We began with a 65-residue minibinder that laid a strand, a loop and a helix against a mostly helical surface of its target, the hydrogenase maturation factor HypA from a Bacteroidota bacterium. No experiment stands behind these structures or binding outcomes; all are predictions.

The target sequence was: MYLILHLKQQHMHELSIAINIVEIVEDHAGGPDGSAVTEVELDIGQNSGVVLEALQFALEEAVKSSVMAAARIKINDIPAICKCLSCAHEFVPEDIITPCPKCGHLYSDNIQGGEMKIKAIRF

The starting binder was: LPKVYERGDFKFIIEGNEVLVFELRNGRWVFIDEQRMNRPFRSEEERRAFVEIAYRFYRRLLAAQ

The predicted pose of the binder on its target:
Amino acid sequence: MYLILHLKQQHMHELSIAINIVEIVEDHAGGPDGSAVTEVELDIGQNSGVVLEALQFALEEAVKSSVMAAARIKINDIPAICKCLSCAHEFVPEDIITPCPKCGHLYSDNIQGGEMKIKAIRF
Amino acid sequence: LPKVYERGDFKFIIEGNEVLVFELRNGRWVFIDEQRMNRPFRSEEERRAFVEIAYRFYRRLLAAQ
Repeated sequence: MYLILHLKQQHMHELSIAINIVEIVEDHAGGPDGSAVTEVELDIGQNSGVVLEALQFALEEAVKSSVMAAARIKINDIPAICKCLSCAHEFVPEDIITPCPKCGHLYSDNIQGGEMKIKAIRF
Repeated sequence: LPKVYERGDFKFIIEGNEVLVFELRNGRWVFIDEQRMNRPFRSEEERRAFVEIAYRFYRRLLAAQ
């Protein structure tokens, strides 16, 4: 039931992303027993570069005439999380540069929010 | 060779896996976007199916702005 597939993380426009999703789902169409696709669940990170509204428009058009035409599309909006390089405190960035709220250090690693993947295909 | 498709007020120029998107504005084609697919289009049918999807997408995207 669950398939976790990593979408290519290069700079793709939302239309290309949507069409790639449909293609991947069609490659997995029919499930174990030939059942129709009923839901596709996506994880889209806030730091992925994807504009969710544009992706929703692209998916709505791309799924027509596909195995996903009647499927529900569930999008999980994954929050960005940074880790301070000085004190290892984990926090949600609010701006392009967000000082660590614990120690004030300016540099951090992005440890969550880059997701752009198919979490599950349900039949 | 590049394939050229017009649909409504949009023009799509497709070569391999790349698509250039133009909108007709005041009698002129204005470049508005570029799409890069994961693979080249394999047939005329596939390119025309893409053009229809892309037309509907760009029409909605621009109307929402």

On the binder's strand, Q35 and R36 hydrogen-bonded to target S16. Binder M37 and F50 covered the hydrophobic patch at target L15 and I19, and binder R39 paired with target E23. Along the binder's helix, I53, R56, F57, R60 and A64 faced the target's stretch from F57 to A62.

The first mutant was N38A, and following this substitution the binder was predicted to bind more tightly. In the loop, N38 had both touched and hydrogen-bonded to target N20, and alanine kept only the packing. That bond may have been worth less than the cost of stripping water from the amide. N38A became the working design.

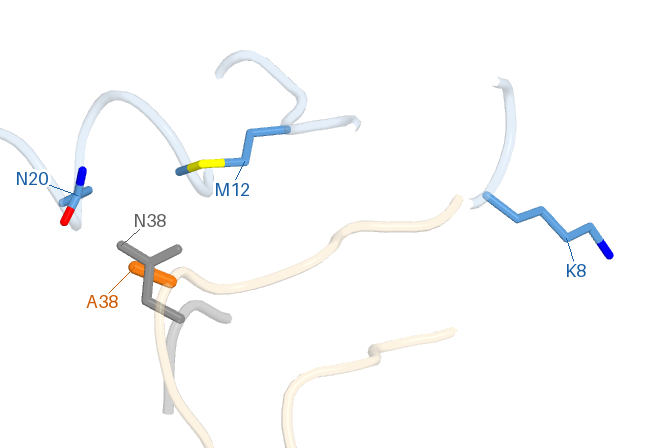
N38A is shown with the old side chain in gray, the new one in orange, and target K8, M12 and N20 in blue. Here and below, any dashes link polar atoms that lie close in one sampled model; a bond that most other predictions lack is treated as absent in the text.

Predicted binding after R36K/Y58R was far weaker. Strand residue R36 had held target S16 through its backbone, and helix residue Y58 had only grazed target L15. The mutant could not be placed reliably. Since lysine offers the same backbone, losing the tyrosine perhaps disturbed the binder's own packing, though neither substitution was tested alone.

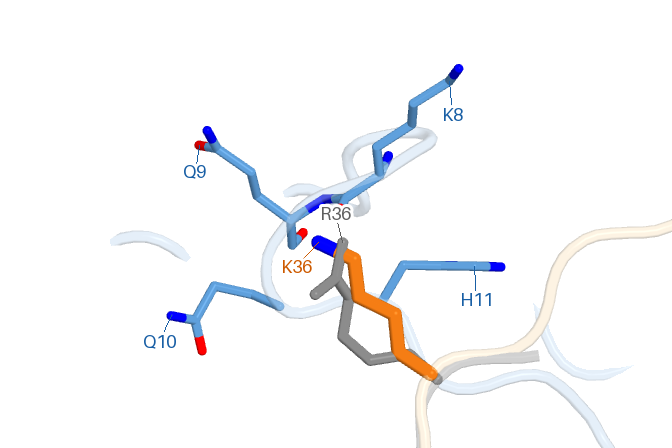
R36K is shown near target K8, Q9, Q10 and H11, with the mutant laid onto the earlier design's pose.

The binder bearing Q35V/M37T was modelled to engage the target far less tightly than the working design. Q35 had touched target L15 and hydrogen-bonded to S16, while M37 had lain against target S16 and I19. No dependable pose emerged. Valine has no polar side chain and threonine lacks methionine's reach, so either could have been responsible.

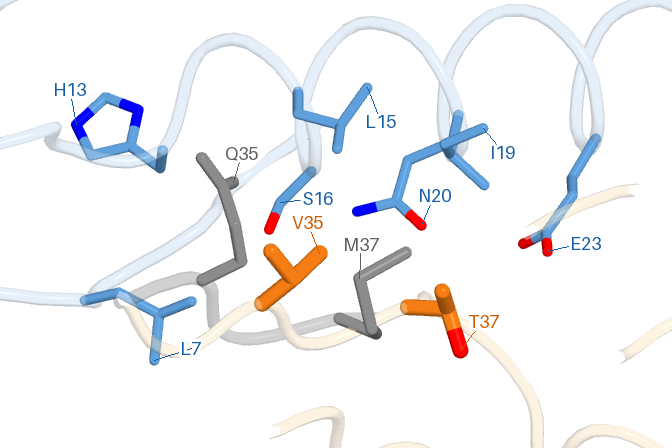
Q35V/M37T is shown with target H13, L15, S16 and I19.

Following R36G/R42N, the binder was expected to bind about as tightly as the working design. Glycine preserved the backbone hydrogen bond to target S16, suggesting that the R36 side chain was dispensable. In the loop, R42 had merely brushed target E23, and asparagine made no lasting contact. Neither substitution was kept.

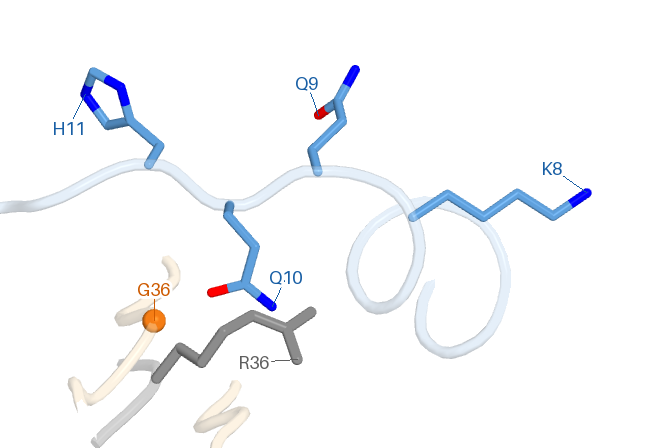
R36G is shown with target K8, Q9, Q10 and H11.

Computed binding after R36E/F57Y was stronger. E36 retained the backbone bond to target S16, and the tyrosine, like the phenylalanine before it, sat against target L15, F57 and A58. Binder R60 traded its packing on target F57 for packing on E60. These small differences did not reveal which substitution helped, and both entered the working design.

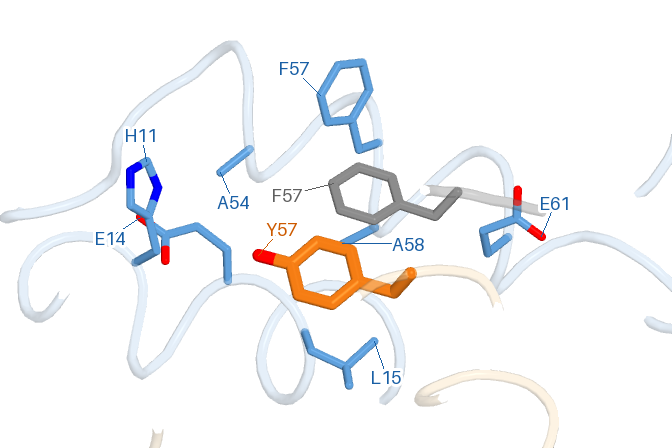
Binder F57Y is shown with target L15, A54, F57, A58 and E61.

With Q35I, the binder was predicted to engage far less tightly than the working design. Isoleucine still touched target H13 but gave up glutamine's contact with L15 and its hydrogen bonds to S16. Binder F50 also lost target L15, and contacts along the helix rearranged. A polar anchor here seemed to help seat the whole interface.

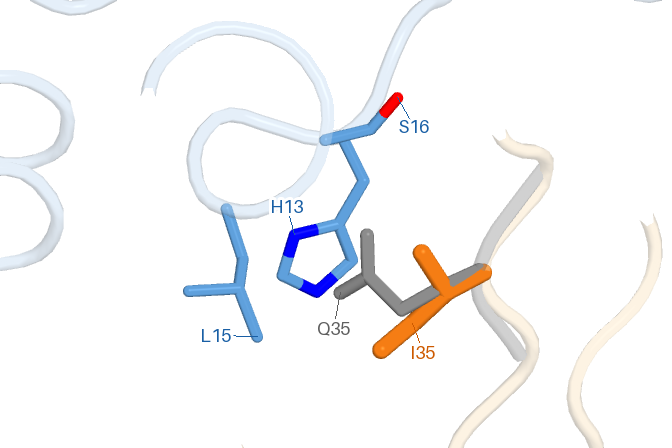
Q35I is shown with target H13, L15 and S16, with the old binder laid onto the new pose.

Following Y57L, the binder was expected to bind far less tightly. The tyrosine had bridged target L15, F57 and A58, and with leucine no convincing placement was found. Hydrophobicity alone apparently could not replace a broad, flat ring, so Y57 stayed.

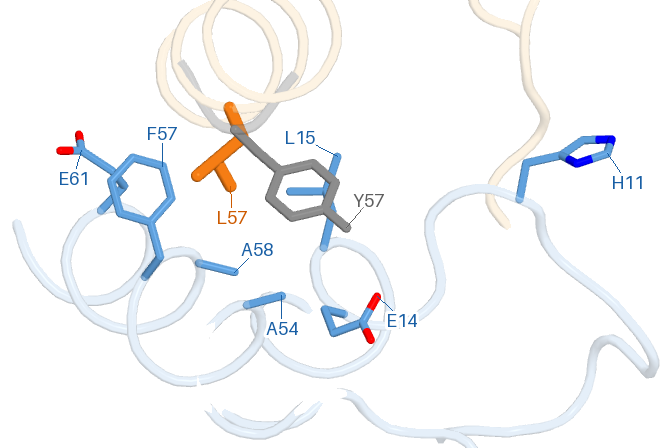
Y57L is shown with target L15, A54, F57 and A58.

Modelled binding after M37I was far weaker. Methionine had reached from the loop to target S16 and I19, whereas isoleucine touched only S16. A long, flexible chain probably suited the distance to I19 better than a shorter, branched one. We kept M37.

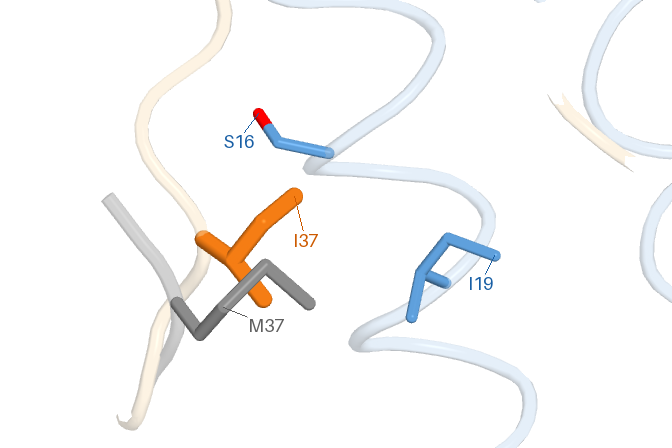
M37I is shown with target S16 and I19.

The R56Q/R60H mutant was computed to engage far less tightly than the working design. Both helix arginines had leaned on target E61, and R60 had formed salt bridges with target E60 and E61. Without them, the pose was uncertain. Histidine, shorter and mostly neutral, would be a poor partner for those glutamates, although R56Q may also have contributed.

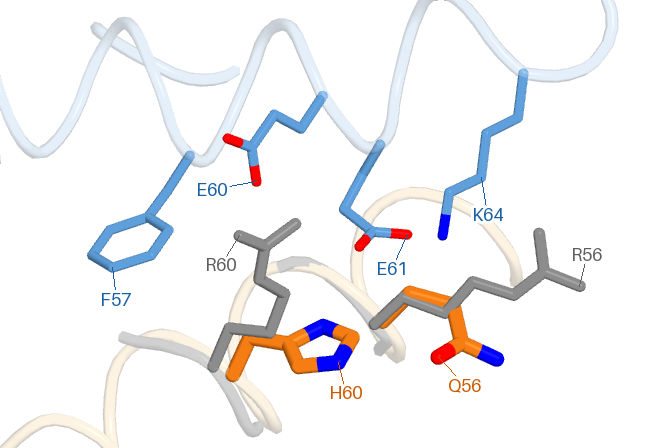
R56Q/R60H is shown with target F57, E60, E61 and K64.

Following M37F/Y57D, the binder was predicted to hold the target far less tightly. It had no trustworthy pose. A rigid ring replaced the methionine that had fitted against target S16 and I19, and a small, charged group replaced the tyrosine on target L15, F57 and A58. Burying that charge would likely be costly, but the effects were not separated, and we kept neither substitution.

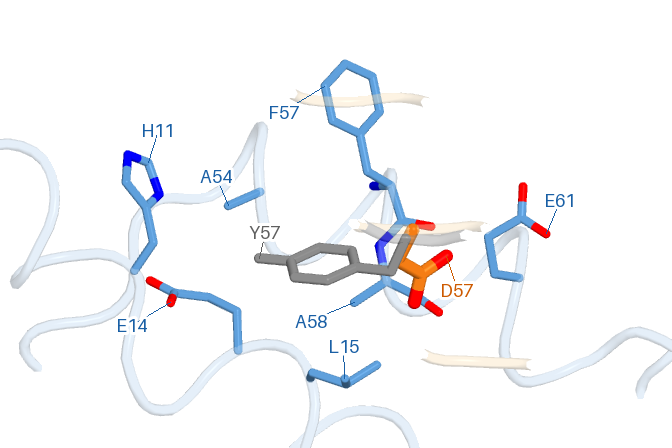
Y57D is shown near target L15, F57 and A58, with the mutant laid onto the earlier design's pose.

Expected binding after Q35E/E36R was weaker. Glutamate kept the contact with target L15 but lost H13 and the hydrogen bonds to S16, while residue 36 now only skimmed S16. Arginine had made that backbone bond in earlier designs, so suspicion fell, without proof, on the glutamate, which lacks glutamine's hydrogen-bond donor. The pair was set aside.

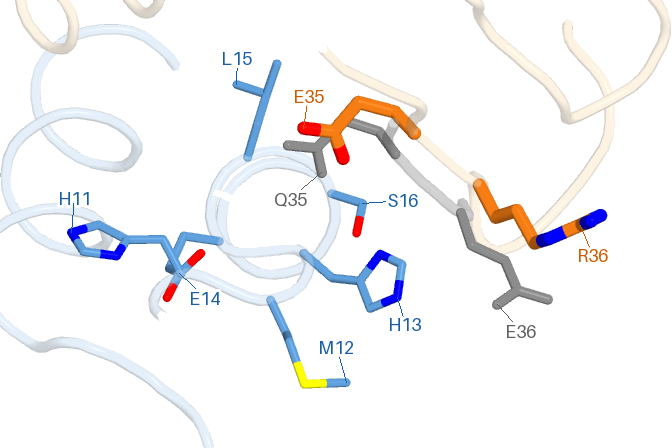
Q35E/E36R is shown with target H13, E14, L15 and S16.

The binder bearing Y57M was modelled to engage far less tightly than the working design. With the ring gone from target L15, F57 and A58, no reliable pose remained. Flexible methionine had fared like branched leucine, strengthening the inference that this surface preferred an aromatic side chain.

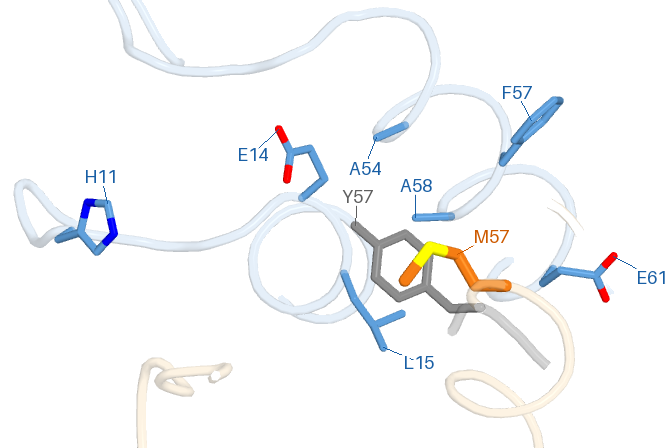
Y57M is shown with target L15, A54, F57 and A58.

Following L62W, the binder was computed to bind less tightly. Neither side chain at this helix position made steady contact with the target, and binder R56 even gained a salt bridge to target E61. The contacts did not explain the loss, and L62 stayed.

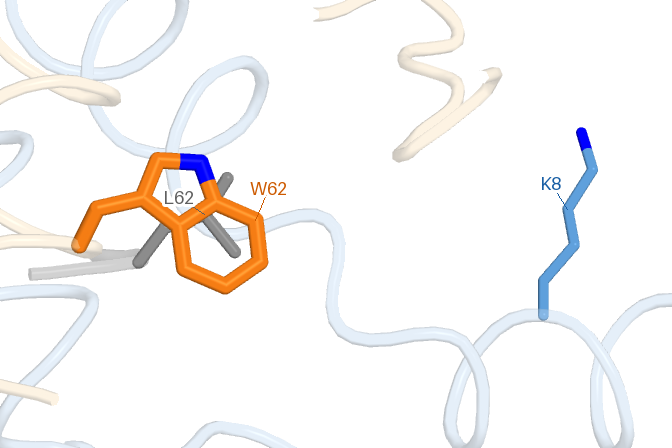
L62W is shown with target K8.

Predicted binding after I53D was far weaker. The isoleucine had rested on target E61 and A62, and the mutant could not be positioned with confidence. Aspartate presumably removed nonpolar packing between the helices while bringing a negative charge close to the target's glutamate. We retained I53.

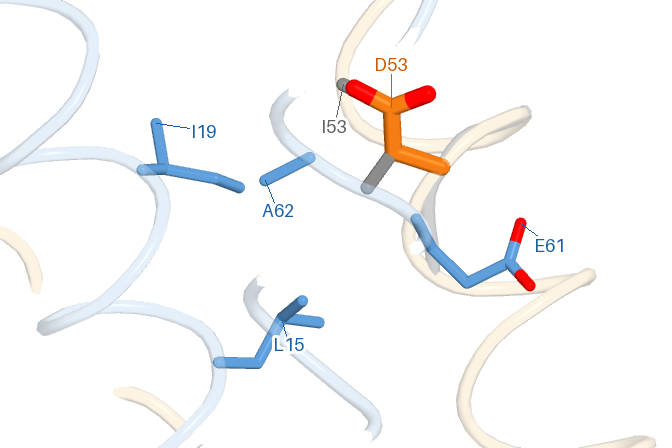
I53D is shown near target L15, I19, E61 and A62, with the mutant laid onto the earlier design's pose.

The binder bearing Q35D was expected to engage more tightly than the working design. Aspartate gave up glutamine's packing on target L15 but kept the hydrogen bonds to S16, settled against H13 and S16, and added a bond to the H13 backbone. A target helix began here, and such ends expose backbone NH groups that welcome a carboxylate. Given the glutamate mutant, the shorter reach probably mattered along with the charge. Q35D joined the working design.

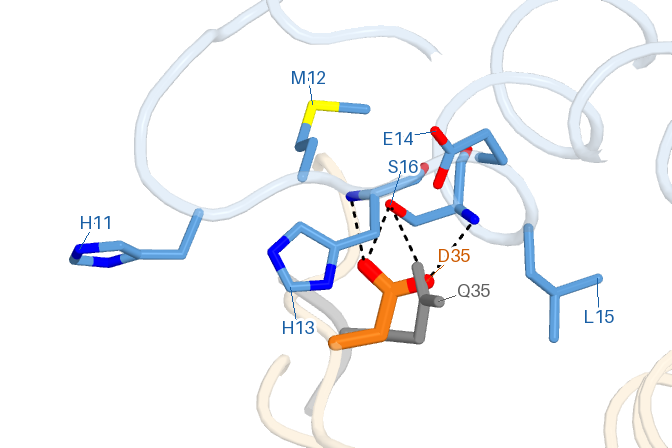
Q35D is shown with target H13, E14, L15 and S16.

Following F50Y/R56F, the binder was predicted to bind far less tightly. On the helix, Y50 still met target L15 and I19, and F56 still met target E61. However, the pose shifted, and binder E34 and D35 lost their hydrogen bonds to target H13. Either a hydroxyl on the hydrophobic patch or a ring in place of arginine might have displaced the binder. Neither was kept.

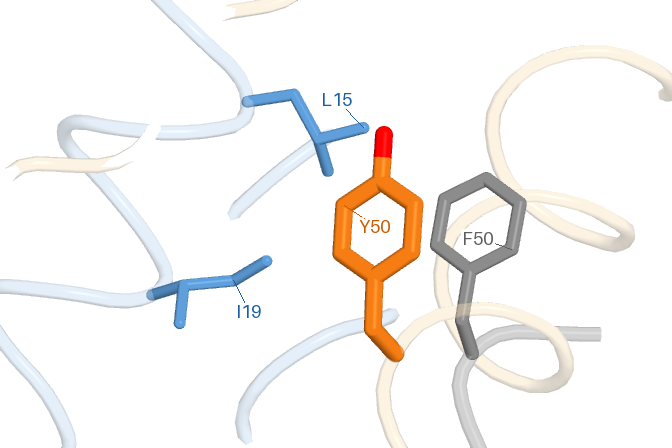
F50Y is shown with target L15 and I19.

The best design overall therefore carried Q35D/R36E/N38A/F57Y, and it was predicted to bind far more tightly than the start, with a confidently modelled interface.

Its sequence was: LPKVYERGDFKFIIEGNEVLVFELRNGRWVFIDEDEMARPFRSEEERRAFVEIAYRYYRRLLAAQ

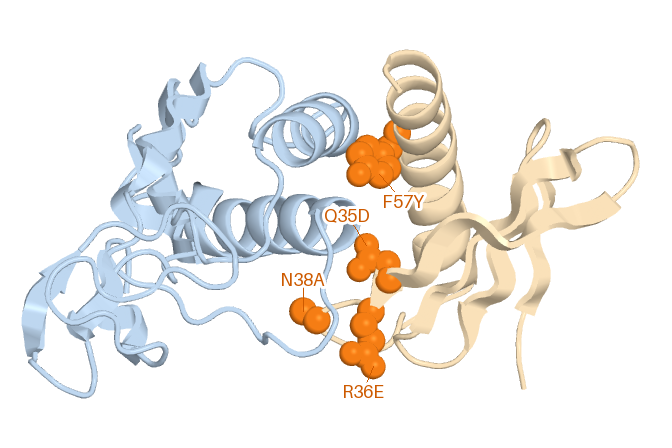
The final complex is shown with the target in pale blue, the binder in pale orange, and the Q35D/R36E/N38A/F57Y side chains as orange spheres.

So what did this target want? On the binder's strand, the predictions favored a short hydrogen-bond acceptor, D35, facing target H13 and S16. Backbone bonds from binder positions 34 and 36 flanked it, with 36 tolerating varied side chains. In the loop, they favored a flexible M37 reaching target I19 and a small A38 against target M12 and N20, while binder R39 and R42 paired with target E23.

On the binder's helix, the favored design set F50 against target L15 and I19, nonpolar I53 against target E61 and A62, and an aromatic ring at 57 across target L15, F57 and A58. It also kept R56 and R60 by target E61, with R60 bridging to target E60 as well, although these arginines and F50 were only ever changed in pairs. The predictions argued against branched hydrophobic residues at binder positions 35 and 37, an acid at 53, a nonaromatic residue at 57, and tryptophan at 62.